The target is a DMP19 C-terminal domain-containing protein (DNA mimic family) from an Acidobacteriota bacterium: MKRTDRFVGYSGETANELFSYPPKDQEVSLVQAFREGIQRKAARKGKRAVSHEEQTVLAVTALDQEVNNGGYDQFLRNSSRVFAPIVVESLLRVGCKRRARITERALEALRLPTLTVRKIDAVMRNESTERDQELERCDQMFYKARRSLAKQLYTFLLTNRTRINF

The starting design is a 64-residue minibinder: MKVISVRIDGKRLVVRLSTEKGEWNQPFKIEGDTIKILPMAEKNIPKEVLEEIKRLFKEEKAKQ

The site centres on the target's helical Asn68 and Asn69, the loop at Gly70, and Asp73, Gln74, Arg77 and Asn78 just beyond. Glu36, Glu127, Asp132 and Glu136 add negative charge. The binder meets this surface with its second and third strands, nearby loops and its helix. All structures and binding effects here are predictions, and none should be taken as an experimental result.

Each mutant is compared with the parent, the best design up to that point. Mutations always refer to the binder.

## Arg12 to phenylalanine

The mutation p.Arg12Phe replaces a second-strand arginine that forms salt bridges with the target's Asp73, Glu127 and Asp132 and lies against its Arg77, despite their like charges. The mutant scores far below the parent, with no reliable placement on the target. Most likely a hydrophobic ring cannot satisfy the clustered carboxylates.

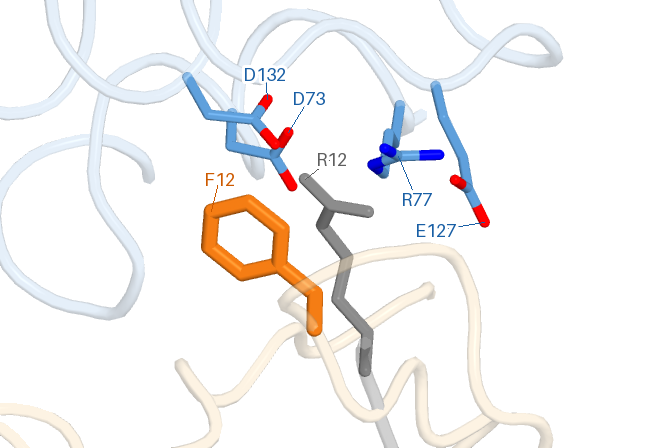
The p.Arg12Phe mutation near Asp73, Arg77, Glu127 and Asp132, with the old side chain gray, the new one orange and target residues blue. Only one of the repeated predictions is pictured each time, with dashes for its possible hydrogen bonds; the text follows the consensus of the predictions, so the two can differ.

## Met40 to glycine

In the binder's helix, p.Met40Gly removes a side chain resting on the target's Asn68. Computed binding goes up, and this becomes the parent. Gly40 makes a backbone-to-backbone hydrogen bond with Asn68, suggesting that losing the side chain lets the main chains approach.

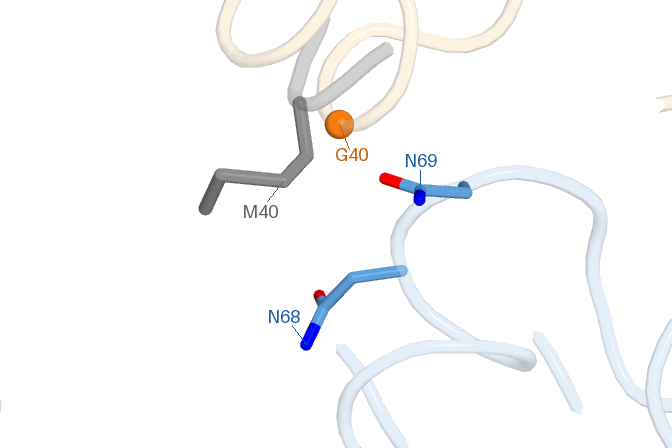
The p.Met40Gly mutation beside target Asn68 and Asn69.

## Gln26 to asparagine

Third-strand Gln26 hydrogen-bonds to the target's Asn69 backbone and Gln74; p.Gln26Asn shortens it by one methylene. Computed binding goes down sharply, and the complex cannot be modelled with confidence. The amide probably needs glutamine's reach to engage both partners.

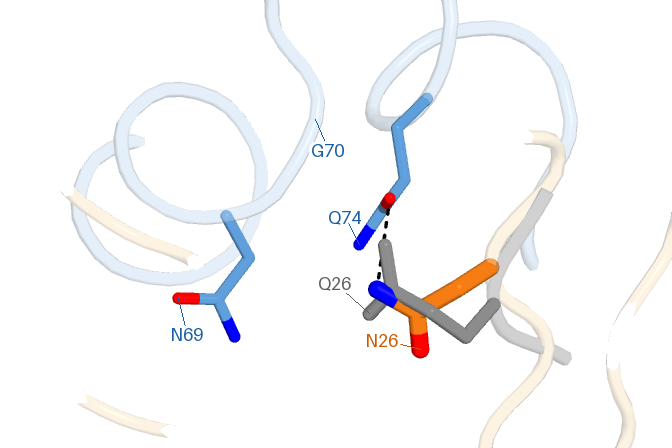
The p.Gln26Asn mutation with target Asn69, Gly70 and Gln74.

## Lys36 to arginine

With p.Lys36Arg, the change falls on a loop lysine that only grazes the target's Glu136. The mutant scores below the parent. Arg36 does form a salt bridge with Glu136, so the contacts leave the decline unexplained.

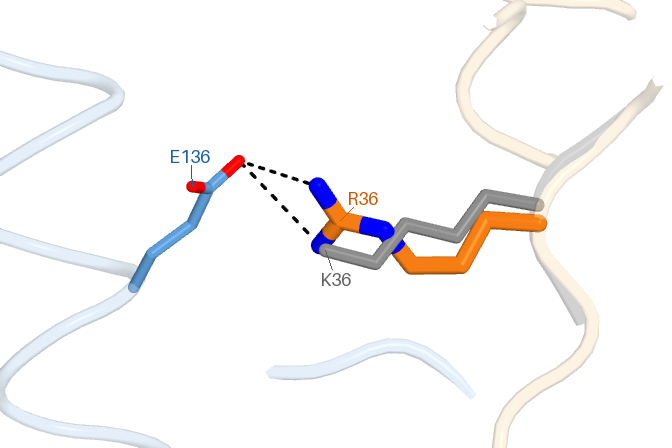
The p.Lys36Arg mutation next to target Glu136.

## Gly40 to lysine

Next, p.Gly40Lys puts a long, charged side chain where the binder's backbone bonds to the target's Asn68. This scores far below the parent and yields no dependable pose. Bulk may block the close approach, and since methionine was accommodated, the charge probably adds to the cost.

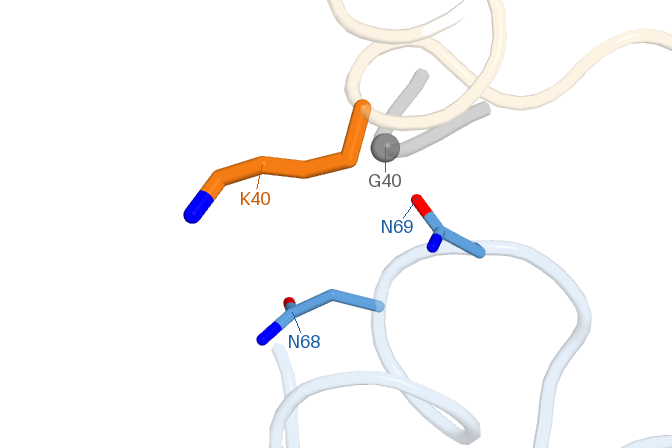
The p.Gly40Lys mutation beside target Asn68 and Asn69.

## Lys21 to glutamate, Leu38 to alanine

Two loop residues change together: p.Lys21Glu reverses a charge that packs and pairs with the target's Glu36, and p.Leu38Ala trims a side chain lying on its Gly70. Computed binding is essentially unchanged, and the parent stays. Both new residues merely brush the target, while the binder's Pro39 settles against Tyr143. Either the lost contacts matter little or the new packing compensates.

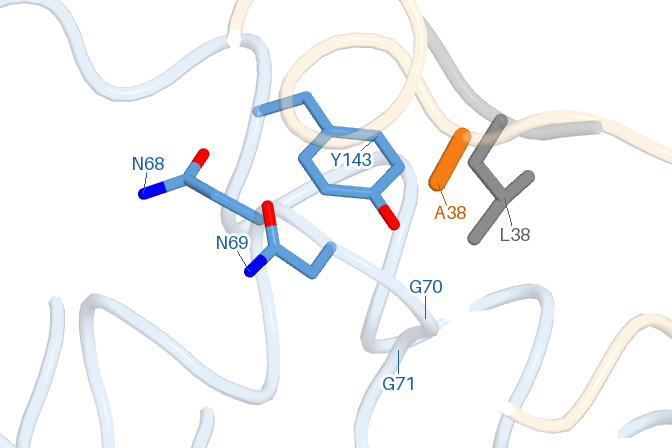
The p.Leu38Ala mutation near target Asn68, Asn69, Gly70 and Tyr143.

## Pro27 to alanine, Glu31 to lysine

Here p.Pro27Ala replaces a third-strand proline resting on the target's Gln74, while p.Glu31Lys reverses a loop charge with no lasting target contact. The pair scores far above the parent, and both mutations are carried forward.

Ala27 makes a backbone hydrogen bond to Gln74, and the binder's Gln26 now packs against Asn69. Lys31 finds no stable partner, Arg12 loses its bridges to Glu127 and Asp132, and Lys21 its packing on Glu36. Replacing proline frees a backbone NH, and lysine may suit the acidic surface better than glutamate, but the two contributions cannot be separated.

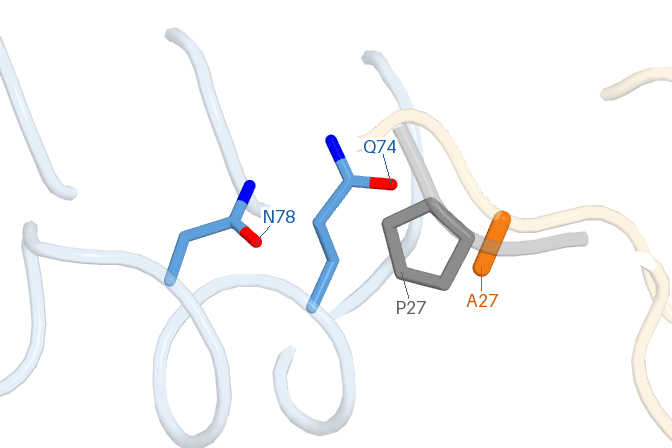
The p.Pro27Ala mutation with target Gln74 and Asn78.

## Ala27 to leucine

The mutation p.Ala27Leu enlarges the residue whose backbone bonds to the target's Gln74. Computed binding goes up, making this the parent. Leu27 keeps that bond and packs against Gln74 and Arg77, and the binder's Arg12 regains its bridges to Glu127 and Asp132. Leucine plausibly covers the aliphatic stems of the two polar side chains and steadies the strand.

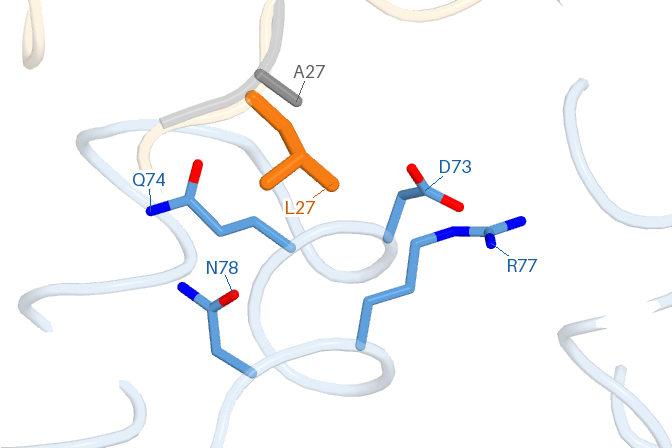
The p.Ala27Leu mutation among target Asp73, Gln74, Arg77 and Asn78.

## Arg12 to histidine

With p.Arg12His, an imidazole replaces the arginine bridging the target's Asp73, Glu127 and Asp132. It scores below the parent. His12 hydrogen-bonds to Asp73 and still lies against Arg77, but the salt bridges are gone. Polarity apparently preserves a pose that phenylalanine could not, without substituting for arginine's length and charge.

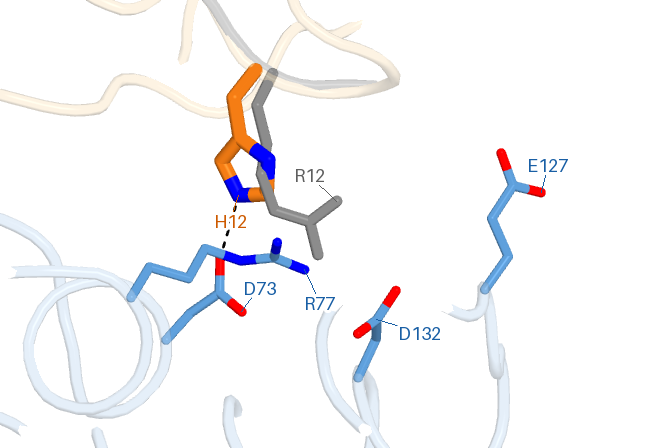
The p.Arg12His mutation near target Asp73, Arg77, Glu127 and Asp132.

## Lys11 to arginine

The neighbouring loop lysine, changed by p.Lys11Arg, only skims the target's Glu127 and Thr129. The mutant scores about level with the parent and is not kept. Yet Arg11 packs against Glu127, makes a backbone hydrogen bond with it, bonds to Thr129 and pairs with Asp132; further contacts appear elsewhere. Such peripheral polar interactions may barely repay the cost of displacing water.

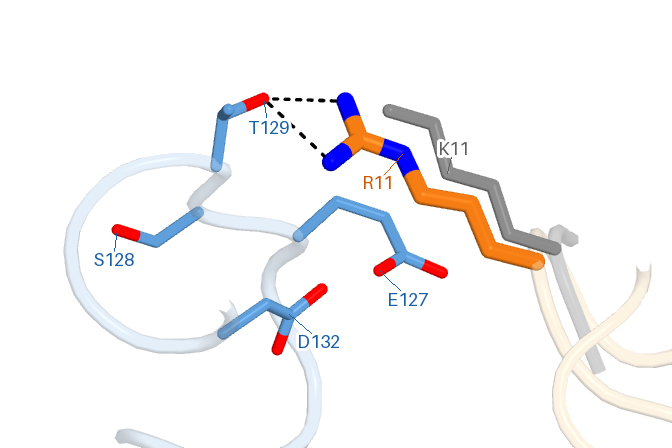
The p.Lys11Arg mutation with target Glu127, Thr129 and Asp132.

## Trp24 to phenylalanine

In the third strand, p.Trp24Phe shrinks an aromatic residue with no persistent target contact. Computed binding holds steady, and the parent is retained. Phe24 does not engage the target either, so ring size seems unimportant here.

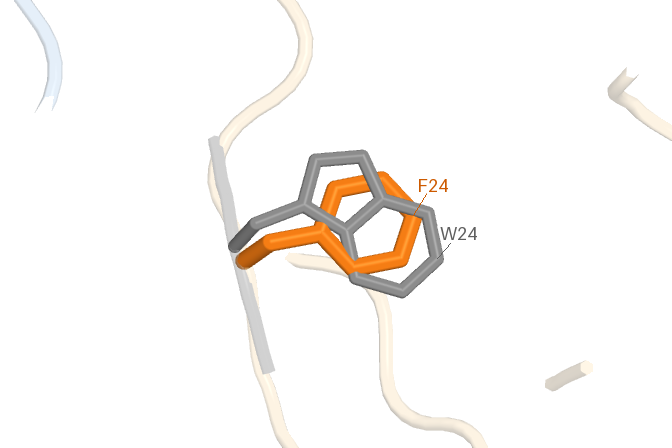
The p.Trp24Phe mutation, with no target residue close enough to draw.

## Gln26 to arginine

The mutation p.Gln26Arg lengthens and charges the residue that packs on the target's Asn69 and bonds to its backbone and to Gln74. The result scores far below the parent. Arg26 still packs and hydrogen-bonds with Asn69, but the Gln74 link is lost. The binder's Ala41 leaves Asn69 while Trp24 reaches the target's Gln65 and Glu66, suggesting that the larger side chain shifts the binder.

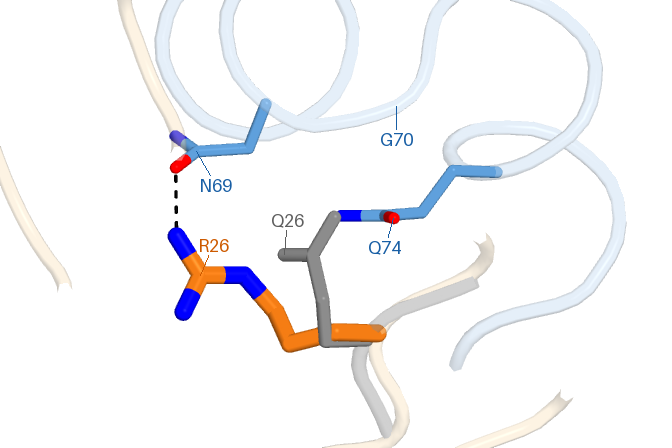
The p.Gln26Arg mutation with target Asn69, Gly70 and Gln74.

## Val3 to isoleucine

On the first strand, p.Val3Ile adds a methyl group to a residue that does not engage the target. There is no appreciable change in computed binding, and valine stays. Ile3 likewise makes no lasting contact.

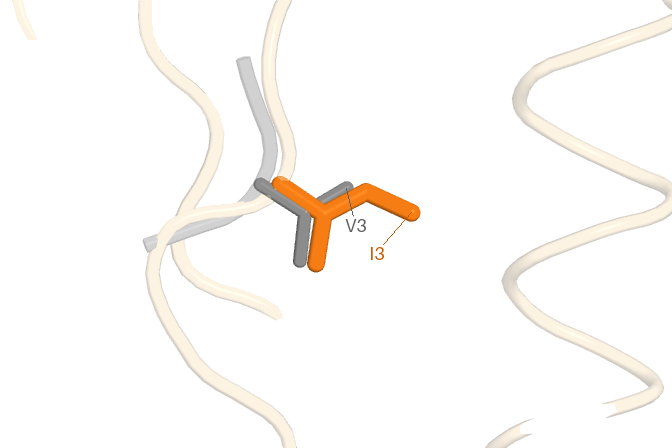
The p.Val3Ile mutation, with no target residue within drawing range.

## Gln26 to valine

With p.Gln26Val, a short hydrophobic branch replaces the amide linking the target's Asn69 and Gln74. Computed binding goes down. Val26 scarcely reaches either, the binder's Trp24 contacts Glu66 and Asn69, and its Asp9 comes near the like-charged Glu127. Losing the hydrogen bonds probably accounts for the decline, though the contacts do not show why valine costs less than asparagine.

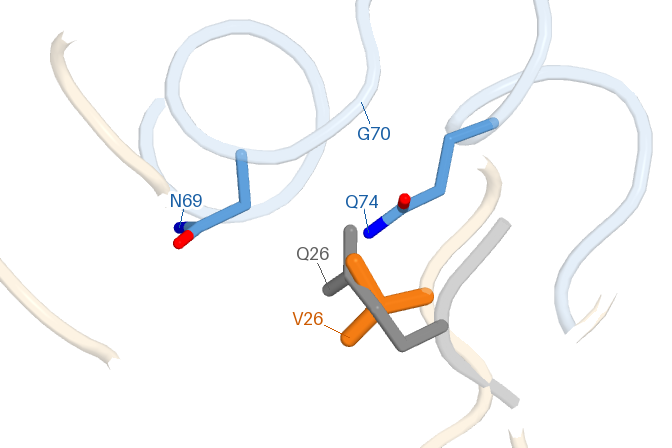
The p.Gln26Val mutation with target Asn69, Gly70 and Gln74.

## Ile4 to valine

The mutation p.Ile4Val trims a first-strand residue with no regular target partner. The mutant scores much like the parent, which remains. Val4 also stays off the interface, presumably why the methyl group is dispensable.

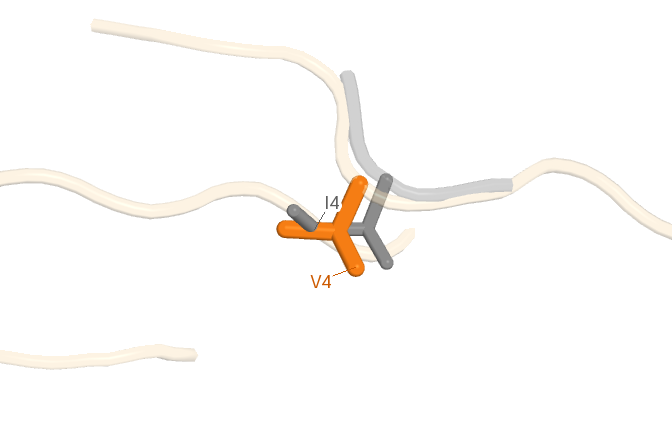
The p.Ile4Val mutation, with no target residue near enough to show.

## Lys2 to arginine

Near the amino terminus, p.Lys2Arg exchanges a basic residue that makes no sustained target contact. Computed binding barely moves, so lysine is kept. Arg2 preserves the charge and finds no partner either.

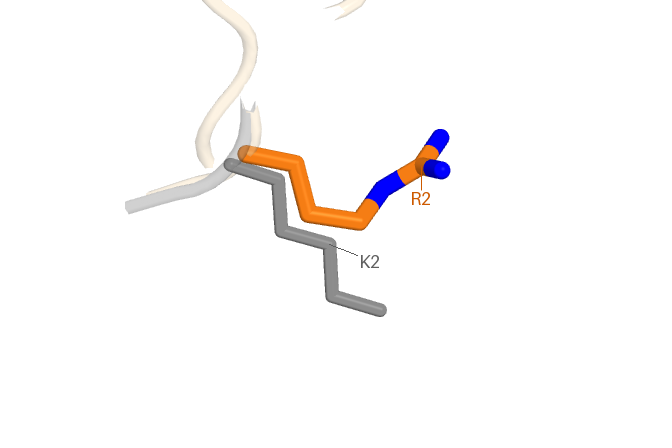
The p.Lys2Arg mutation, with no target residue close enough to include.

## Leu38 to aspartate

With p.Leu38Asp, a carboxylate replaces the loop leucine lying on the target's Gly70. The mutant scores on a par with the parent and is set aside. Asp38 packs against Gly70 and Tyr143 and hydrogen-bonds to the tyrosine, but sits near the target's Asp139. The binder's Pro39 also meets Tyr143, and Lys31 pairs with Glu136. These gains and the charge repulsion may roughly cancel.

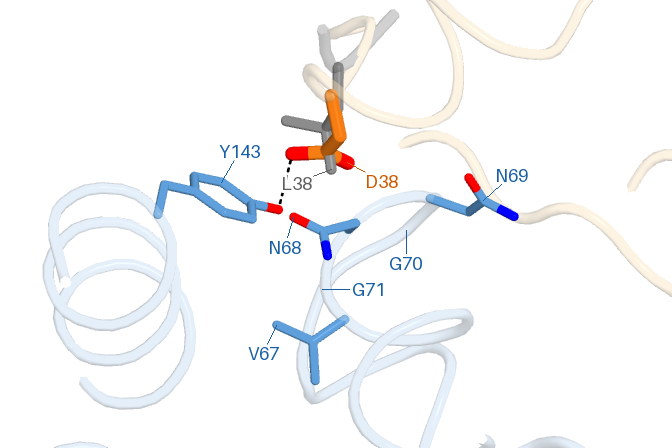
The p.Leu38Asp mutation near target Asn68, Asn69, Gly70 and Tyr143.

## Ala41 to leucine

In the helix, p.Ala41Leu enlarges a small residue sitting against the target's Asn69. Computed binding goes down. Leu41 packs on the same asparagine without gaining another partner, so its bulk may simply crowd a close fit.

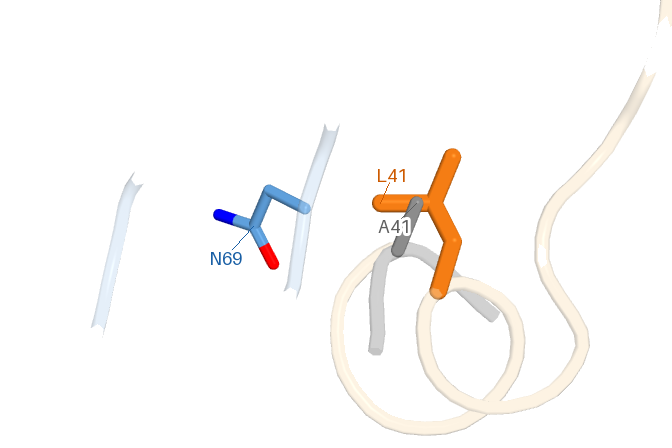
The p.Ala41Leu mutation beside target Asn69.

## What the target asks of a binder

The best design comes from p.Ala27Leu and differs from the start by p.Pro27Leu, p.Glu31Lys and p.Met40Gly. It scores far above the starting design, with a confidently predicted interface: MKVISVRIDGKRLVVRLSTEKGEWNQLFKIKGDTIKILPGAEKNIPKEVLEEIKRLFKEEKAKQ

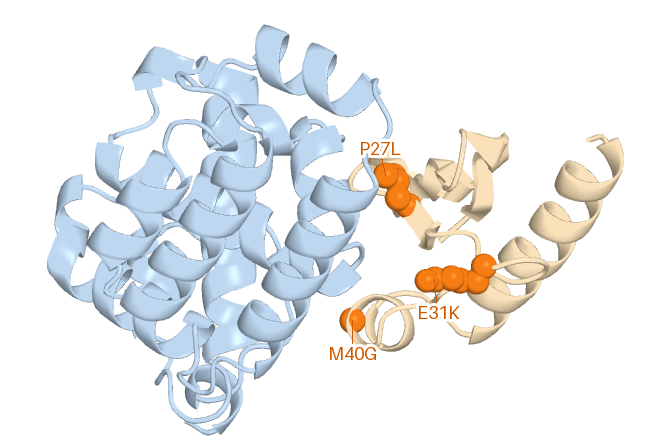
The whole final complex, with the target pale blue, the binder pale orange and side chains differing from the start as orange spheres.

The predictions favor a binder with arginine at position 12, facing the target's Asp73, Glu127 and Asp132, and glutamine at 26, spanning Asn69 and Gln74. At 27 they favor leucine, with a backbone free to bond to Gln74 and a side chain covering Gln74 and Arg77. The helix does best with small residues against Asn68 and Asn69: glycine at 40, although its backbone bond is not seen in the final model, and alanine at 41.

The binder's Asn25, Lys29 and Asn44 contact the target's Asn78, Glu136 and Asn69 respectively, but their importance is untested. Lys31 arrives only alongside the removal of Pro27, so its own value is unknown. Position 38 appears tolerant, as does 21 in the one double mutant, and conservative changes off the interface make little difference.

The models argue against losing the charge at 12, altering the length or amide at 26, and placing lysine at 40 or leucine at 41. Extra peripheral salt bridges are no sure gain either: arginine forms one at 11 without improving computed binding, and one at 36 while lowering it.